# Designing an antibody Fv against an Idiomarina Hpt-domain protein

The target is a probable signal transduction protein from Idiomarina that contains an Hpt domain.

Target sequence: MSSNSAQIDFNRGLRHCDNQHSLYREVLNCYLEQFAPLLNTEDLLEDVEAARLKLHTLKSLSATIGATDLSLLAAQLFKDWQLKTYEQRIEAVTQVNAELAAVNEKIASYCNDVVPDD

Starting design, numbered sequentially along each chain: VH: QVQLVESGGGVVRPGRSLRLSCAASGFTVSNYRMNWVRQAPGKGLEWVAYILPSPNIKYYRDSVKGRFTISRDDSKNTLYLQMNSLRTEDTAVYYCARDVRYFFPDPKGDDDIAVWGLGTTVTVSS VL: DIVMTQSPLSLSVTPGEPASISCRSSQSLVNIFGYNSLDWYLQKPGHSPQLLIYLASERASGVPDRFSGSGSGTEYTLKISRVEAEDVGVYYCMQSLLSPATFGQGTKLEIK

Folding the sequences together gives this model.
Amino acid sequence: MSSNSAQIDFNRGLRHCDNQHSLYREVLNCYLEQFAPLLNTEDLLEDVEAARLKLHTLKSLSATIGATDLSLLAAQLFKDWQLKTYEQRIEAVTQVNAELAAVNEKIASYCNDVVPDD
Amino acid sequence: QVQLVESGGGVVRPGRSLRLSCAASGFTVSNYRMNWVRQAPGKGLEWVAYILPSPNIKYYRDSVKGRFTISRDDSKNTLYLQMNSLRTEDTAVYYCARDVRYFFPDPKGDDDIAVWGLGTTVTVSS
Amino acid sequence: DIVMTQSPLSLSVTPGEPASISCRSSQSLVNIFGYNSLDWYLQKPGHSPQLLIYLASERASGVPDRFSGSGSGTEYTLKISRVEAEDVGVYYCMQSLLSPATFGQGTKLEIK
């Protein structure tokens, strides 16, 4: 566990969106649209090119919204994907999905509790 | 084949309610952003509401907020729009639409990016 | 809400000739990755809208290459290199950067 306690830093995400709350909410909604269905291990195993793209997207969007630790996990999985055994891929995807589910929960709570006021 | 079919439109007086349905086939509605878009007679298109995949996040245009409710029934693979306190300015054809918001060009992307139903007509008049 | 303004609102074109439709937004539509969140739709008579162009310049699947989109920031253009009879209908630009998504007024294209 890193020294950073928050799974997502909403202030960092807001700064990435020039402190425009409406823009940040749209980015968060798009994140949920794409990643509320968690990573599917079988889908990732079927197509290496598609798997690498999905993991790269997760890395980039997670960094943008302020989920730095998840972004780092995704970056590592992206880097190492073809080097992992089947068993290692399953374990790594399980780890990423656990963090992703937690991030998704916080995004949903944030979007329900905060009304955009740009 | 991906398909959306709306129903539930009709003619009602101001202040009454209607519930629109959108039956989906070829995909699971709870995995997508689902939208209602309307078009008044002889006018342009106007977004009304959307609902995201789980968790169940919803957005409404200001003029319908508090009066309309978007929802879905996963067991029936159906999207709904409950329209209360209808006004004459709500008169329109209502379209159900599946849409995917893009940040980048979609490299996977020959799936139907935007799918619209045929529409159902709502007329609110005295 | 982001206001989308189209011009012209009506266009009459001889078959085989080019057509050009403009769309202006009240604020920049550039997203956080540098792409333009502007889509073009065609609504043929008696039909629901169909997507032609997304992200300002990307053709949707099945759209003929005579359709092209360009522009950035607040100004966008849809071009049809050679208009065909099947291109008749109303063209809408739509911004997808912020909720609510908003449409231009529409441009009706007719054949002379």
């Amino acid at each position: 566990m890193s020294s950073n306690s928050a799974q997502i830093d909403f202030n960092r995400g807001l700064r990435h969106c020039d402190n425009q709350h409406s823009l940040y909410r749209e980015v968060l909604n798009c994140y949920l649209e794409q990643f509320a269905p968690l990573l599917n291990t079988e889908d990732l195993l079927e197509d290496v090119e598609a798997a690498r793209l999905k993991l790269h997207t997760l890395k980039s969007l997670s960094a943008t919204i302020g989920a730095t630790d998840l972004s780092l996990l995704a970056a590592q999985l992206f880097k190492d994907w073809q080097l992992k055994t089947y068993e290692q891929r399953i374990e790594a995807v399980t780890q990423v999905n656990a963090e992703l589910a937690a991030v998704n929960e916080k995004i949903a709570s944030y979007c329900n509790d905060v009304v955009p006021d740009d | 084949q991906v398909q959306l079919v709306e129903s539930g439109g009709g003619v009602v007086r101001p202040g009454r309610s209607l519930r629109l349905s959108c039956a989906a086939s070829g995909f699971t509605v709870s995995n997508y952003r689902m939208n209602w878009v309307r078009q008044a007679p002889g006018k342009g298109l106007e977004w009304v509401a959307y609902i995201l995949p789980s968790p169940n996040i919803k957005y409404y245009r200001d003029s319908v907020k508090g009066r309309f409710t978007i929802s879905r029934d996963d067991s029936k693979n159906t999207l709904y729009l409950q329209m209360n306190s209808l006004r004459t300015e709500d008169t329109a054809v209502y379209y159900c639409a599946r849409d995917v918001r893009y940040f980048f060009p979609d490299p996977k992307g020959d799936d139907d990016i935007a799918v619209w139903g045929l529409g159902t007509t709502v007329t609110v008049s005295s | 809400d982001i206001v989308m303004t189209q011009s012209p609102l009506s266009l009459s074109v001889t078959p085989g000739e080019p057509a050009s439709i403009s769309c202006r937004s009240s604020q920049s539509l550039v997203n956080i990755f540098g792409y333009n969140s502007l889509d073009w739709y065609l609504q043929k008579p008696g039909h629901s809208p169909q997507l032609l162009i997304y992200l300002a310049s990307e053709r949707a699947s099945g759209v003929p290459d005579r359709f092209s989109g360009s522009g950035s920031g607040t100004e966008y253009t849809l071009k049809i290199s050679r208009v065909e009879a099947e291109d008749v209908g109303v063209y809408y630009c739509m911004q997808s950067l912020l909720s609510p998504a908003t449409f231009g007024q529409g441009t009706k294209l007719e054949i002379k």

All structures and effects on binding described here are computed predictions, not laboratory measurements.

## The CDR-H2 and CDR-H3 contacts

In CDR-H2, VH Y50 hydrogen-bonds to target N29, and VH I57 rests against target A108. Would VH Y50E with VH I57V be a step backward?

Result: No, the prediction is more like standing still, and the starting design stays. VH V57 touches target A108 and C111, and VH L52 gains target L32. VH E50 loses the hydrogen bond and brings its negative charge near target E26, so gains and losses may cancel.

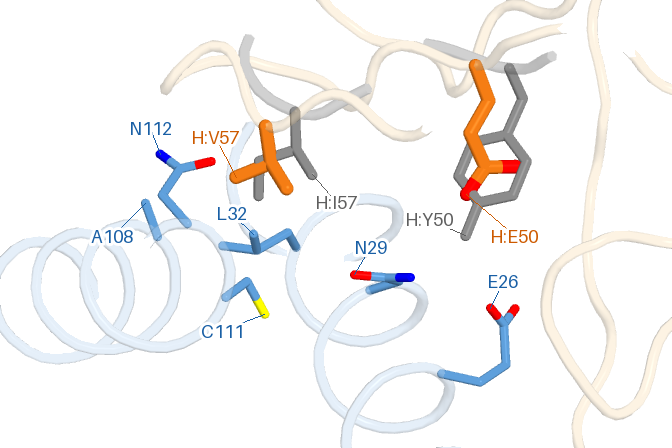
VH I57V and Y50E, with old side chains in gray, new ones in orange, and target E26, N29, A108 and C111 among the residues in blue. The close-ups each come from a single predicted structure, whose polar contacts are dashed; the discussion ignores those that don't recur across predictions.

VH R101 in CDR-H3 forms a salt bridge with target E26 and touches target C30, while VH Y59 in CDR-H2 has no steady contact. Is VH Y59W with VH R101Y likely to hurt the interaction?

Result: Yes, it is predicted to hurt badly. The variant cannot be placed reliably on the target. Tyrosine cannot keep the salt bridge, but the bulky tryptophan may share the blame.

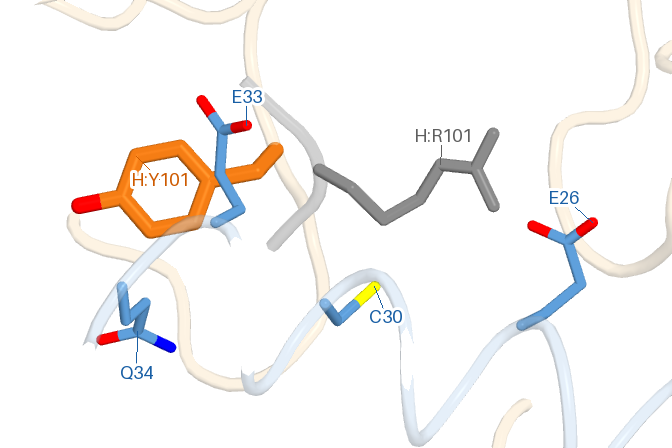
VH R101Y with target E26, C30, E33 and Q34.

VH L52 in CDR-H2 lies against target N29. Does VH L52N, with VH Y59L at a position lacking steady contact, weaken the interaction?

Result: Yes, it greatly weakens the predicted interaction. No dependable binding arrangement emerges. Polar asparagine may be a poor substitute for leucine's nonpolar surface, although the two mutations cannot be separated.

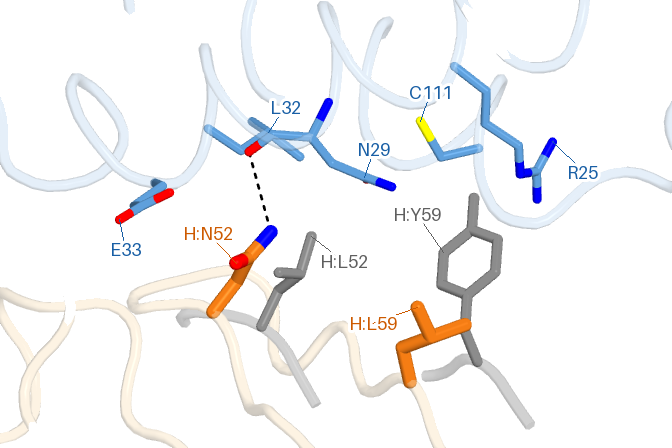
VH L52N and Y59L with target R25, N29, L32 and E33.

VH L52 and VH I57 touch target N29 and A108, respectively. What would you expect from VH L52V with VH I57P?

Result: Expect weaker binding. The position of the Fv becomes uncertain. Valine has less reach than leucine and proline restricts the backbone, so either could disturb the fit of CDR-H2.

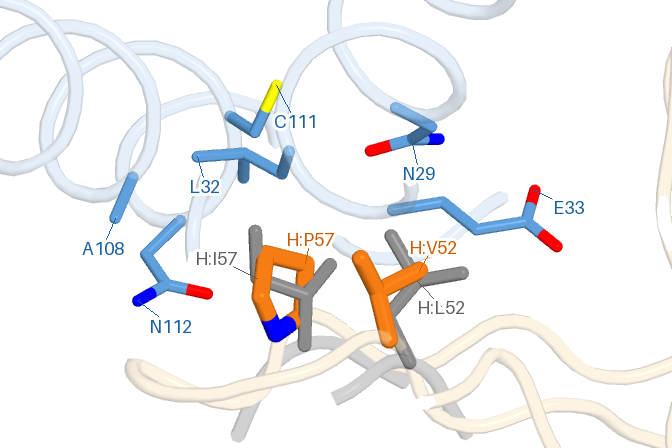
VH I57P and L52V with target N29, L32, A108 and C111.

## The leucines of CDR-L3 and CDR-H2

VL L98 in CDR-L3 makes a hydrophobic contact with target L23. If VL L98H were the only difference from the best design so far, would binding remain the same?

Result: No, it is predicted to decrease. The modelled complex is too uncertain to show new contacts, but a polar ring probably suits the target leucine less well than an aliphatic chain does.

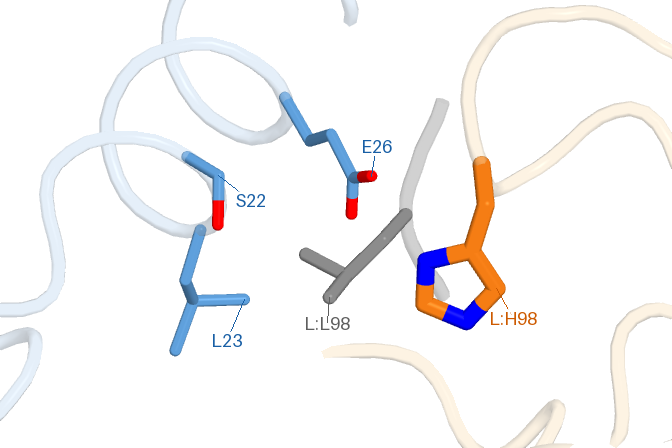
VL L98H with target S22, L23 and E26.

VH L52A cuts the side chain that meets target N29 down to a methyl group. Would this be a step backward?

Result: Yes, predicted binding worsens, and no reliable placement is found. Because this mutation stands alone, it suggests that the bulk of leucine helps seat CDR-H2 on the target helix.

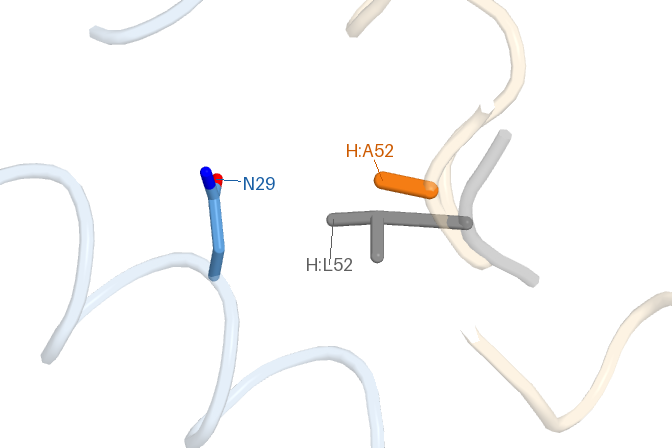
VH L52A with target N29, the variant laid onto the earlier design's pose.

## Loop positions outside the contact surface

Neither VH A114 in CDR-H3 nor VL E58 in CDR-L2 touches the target steadily. Is VH A114D with VL E58N likely to hurt the interaction?

Result: Yes, it is expected to hurt. The complex is no longer modelled with confidence, and direct contacts do not explain why.

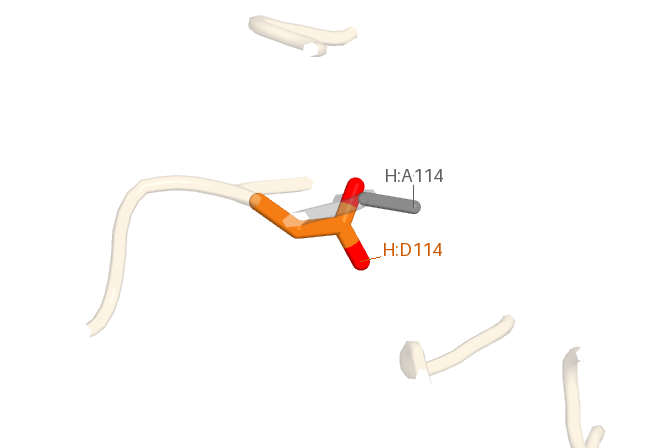
VH A114D, with no target residue close enough to draw.

VH D110, also in CDR-H3, has no steady target contact either. Does VH D110P weaken the interaction?

Result: No, the predicted interaction tightens, and this variant becomes the best design so far. The proline makes no steady contact itself, but the Fv shifts. VH R101 loses target E26 and C30, and VH F104 replaces VH F103 against target C30. VH L52 gains target E33, and VL I32 gains target C17. Proline may favor a better-fitting loop shape, or removing the charge may help.

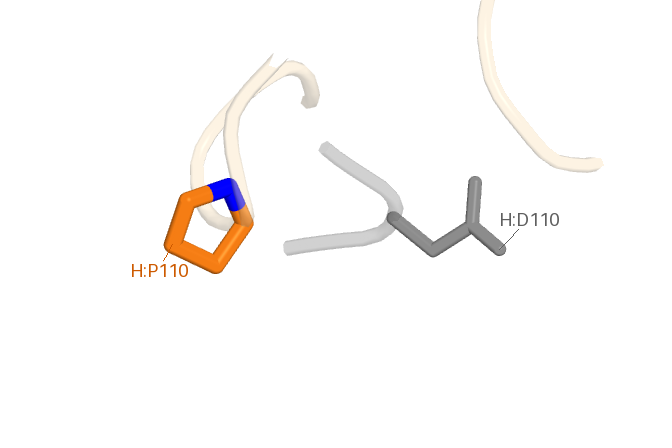
VH D110P, the old binder laid onto the new pose, with no target residue close enough to draw.

## CDR-L3 and the patch around target A108

VL S99 in CDR-L3 hydrogen-bonds to target E26 through both backbone and side chain. If VL S99G were the only difference from the best design so far, would binding remain the same?

Result: No, it is predicted to decrease. Only the backbone bond survives, and VH F104 loses target C30. The serine hydroxyl seems a useful partner for the carboxylate, and glycine may also loosen the loop.

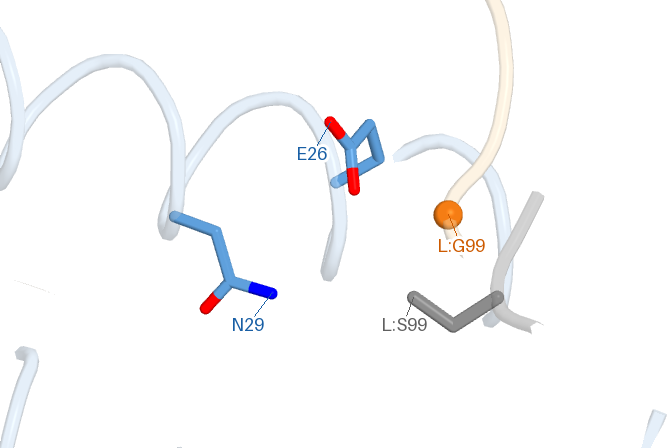
VL S99G with target E26 and N29.

VH I57 now touches target L32, A108 and C111, while VL L98 touches target S22 and L23. Would VH I57V with VL L98I be a step backward?

Result: No, it is a large predicted step forward, and both mutations join VH D110P in the best design so far. VH V57 keeps target A108 and C111, while VH L52 trades target E33 for L32. VL I98 keeps both partners, and VL I32 loses target L23. These small changes in shape may improve hydrophobic fit, but neither mutation is tried alone, so neither can take the credit.

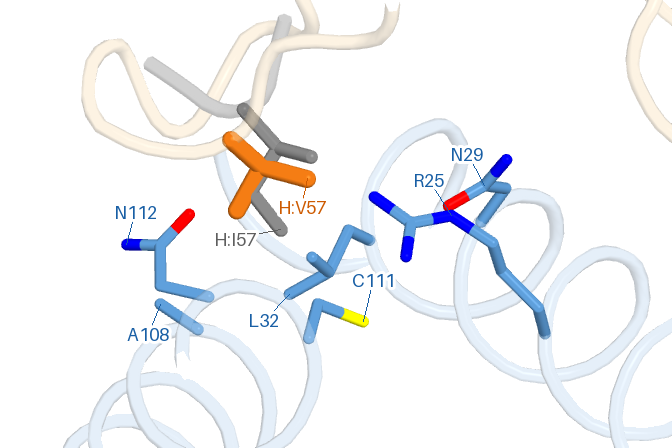
VH I57V with target L32, A108, C111 and N112.

## The VH loops along the target helices

In CDR-H3, VH R101 now only grazes target E33, and VH K108 brushes target L53. Is VH R101K with VH K108P likely to hurt the interaction?

Result: Yes, it is predicted to hurt severely. Neither new residue holds a steady contact. VH P105 loses target L61 and VL I32 loses target C17, although VH K58 gains backbone hydrogen bonds to target N112 and D113, and VH Y59 meets target D113. A reshaped CDR-H3 may cost more than these additions repay.

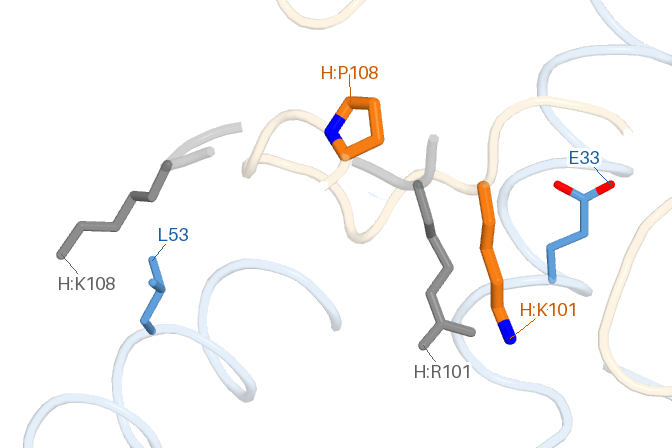
VH R101K and K108P with target E33 and L53.

VH L52 sits against target N29 and L32, and VH P105 in CDR-H3 against target L61. Does VH L52N with VH P105H weaken the interaction?

Result: Yes, the computed interaction is far weaker, with no trustworthy placement of the Fv. Both mutations put polar groups where nonpolar side chains meet target leucines, so either could be responsible.

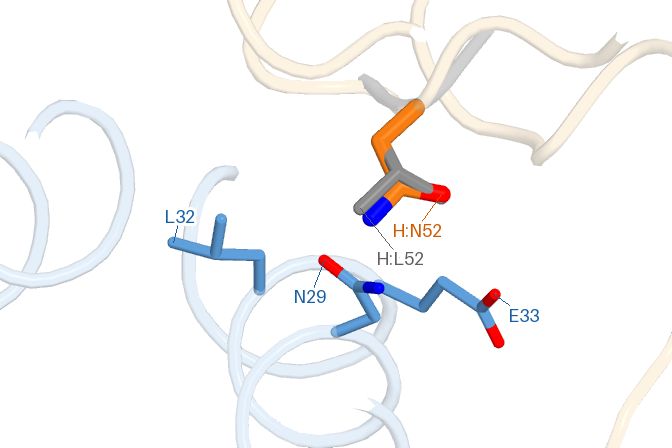
VH L52N with target N29, L32 and E33.

In CDR-H2, VH Y50 hydrogen-bonds to target N29, while VH S54 lightly touches target L32, A36 and A108. What would you expect from VH Y50H with VH S54F?

Result: Expect much weaker binding. VH H50 hardly reaches target N29, VH F54 leans on target E105, and the Fv shifts. VH R101 regains target E26 and C30, and VH F103 moves from target Q34 to V27. VH F104 loses target C30 and its backbone hydrogen bond to target Q34. The lost tyrosine bond, the added bulk or both may unseat the loops.

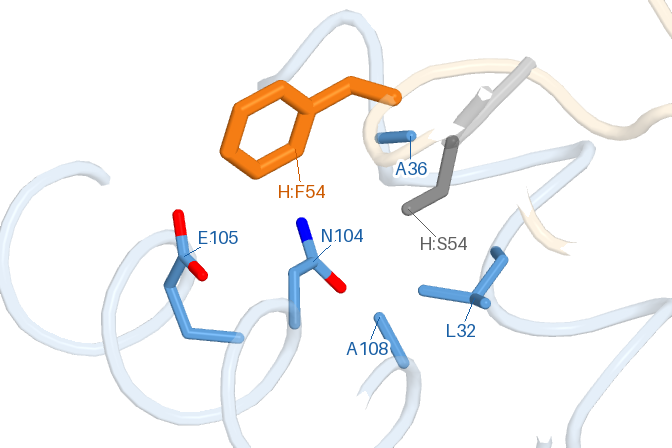
VH S54F with target L32, A36, E105 and A108.

## CDR-L3 beside target L23

VL I98 nestles against target S22 and L23. If VL I98Y were the only difference from the best design so far, would binding remain the same?

Result: No, it is predicted to decrease. Tyrosine touches the same residues, so the contacts alone do not explain the loss. Together with the histidine variant, this suggests that the site prefers a branched aliphatic chain to a ring.

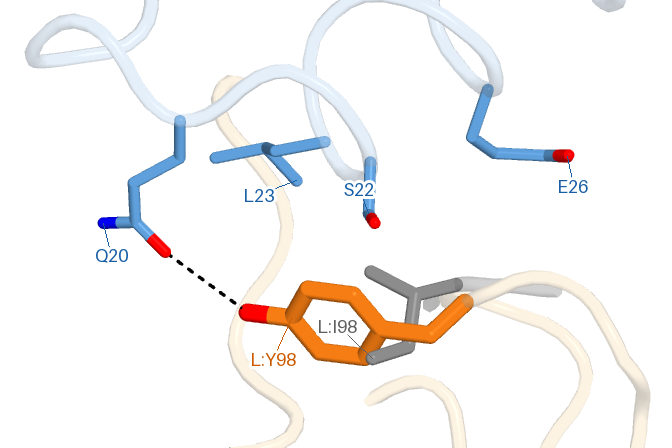
VL I98Y with target Q20, S22, L23 and E26.

The neighboring VL L97 also lies against target L23. Would VL L97S be a step backward?

Result: Yes, predicted binding worsens. Serine gives up target L23 and only skims target E26, while VL I32 loses target C17. It is probably too small and polar to cover this hydrophobic patch.

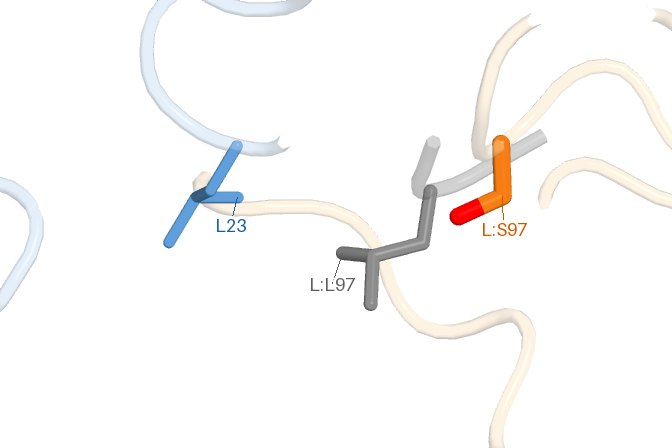
VL L97S with target L23.

## The whole interface

The best design overall carries VH I57V, VH D110P and VL L98I, and is predicted to bind far better than the starting design.

Final design: VH: QVQLVESGGGVVRPGRSLRLSCAASGFTVSNYRMNWVRQAPGKGLEWVAYILPSPNVKYYRDSVKGRFTISRDDSKNTLYLQMNSLRTEDTAVYYCARDVRYFFPDPKGPDDIAVWGLGTTVTVSS VL: DIVMTQSPLSLSVTPGEPASISCRSSQSLVNIFGYNSLDWYLQKPGHSPQLLIYLASERASGVPDRFSGSGSGTEYTLKISRVEAEDVGVYYCMQSLISPATFGQGTKLEIK

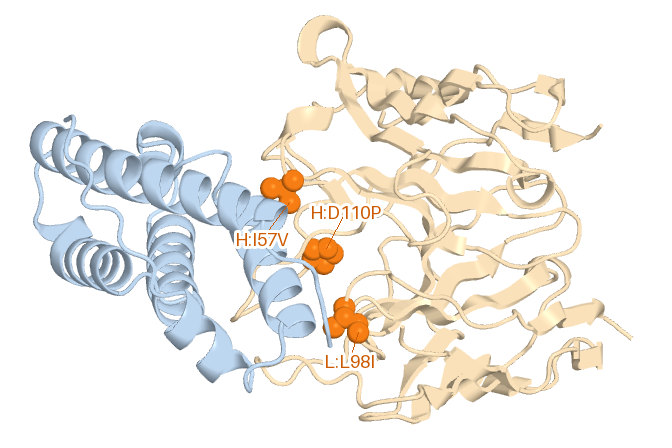
The final complex, with the target in pale blue, the binder in pale orange and side chains that differ from the start as orange spheres.

The predictions favor medium-sized aliphatic side chains on the target's helices: VH L52 against target N29 and L32, VH V57 against target A108 and C111, and VL L97 and I98 against target L23. Nonpolar contacts extend to VL I32 on target C17 and V27, and to VL F33 and VH P105 on target L61. In CDR-H3, the predictions favor proline at VH 110, which accompanies a fit with VH F103 on target Q34 and VH F104 on target C30.

The favored polar contacts pair the positive VH R33 with target E26 and E33, the hydroxyl of VL S99 with target E26, and VH Y50 with target N29.

Single mutations argue against shrinking VH L52 or VL L97, removing the VL S99 side chain, or placing histidine or tyrosine at VL 98. Paired mutations add less certain warnings against asparagine at VH 52, a bulky ring at VH 54, histidine at VH 105, and proline at VH 57 or 108.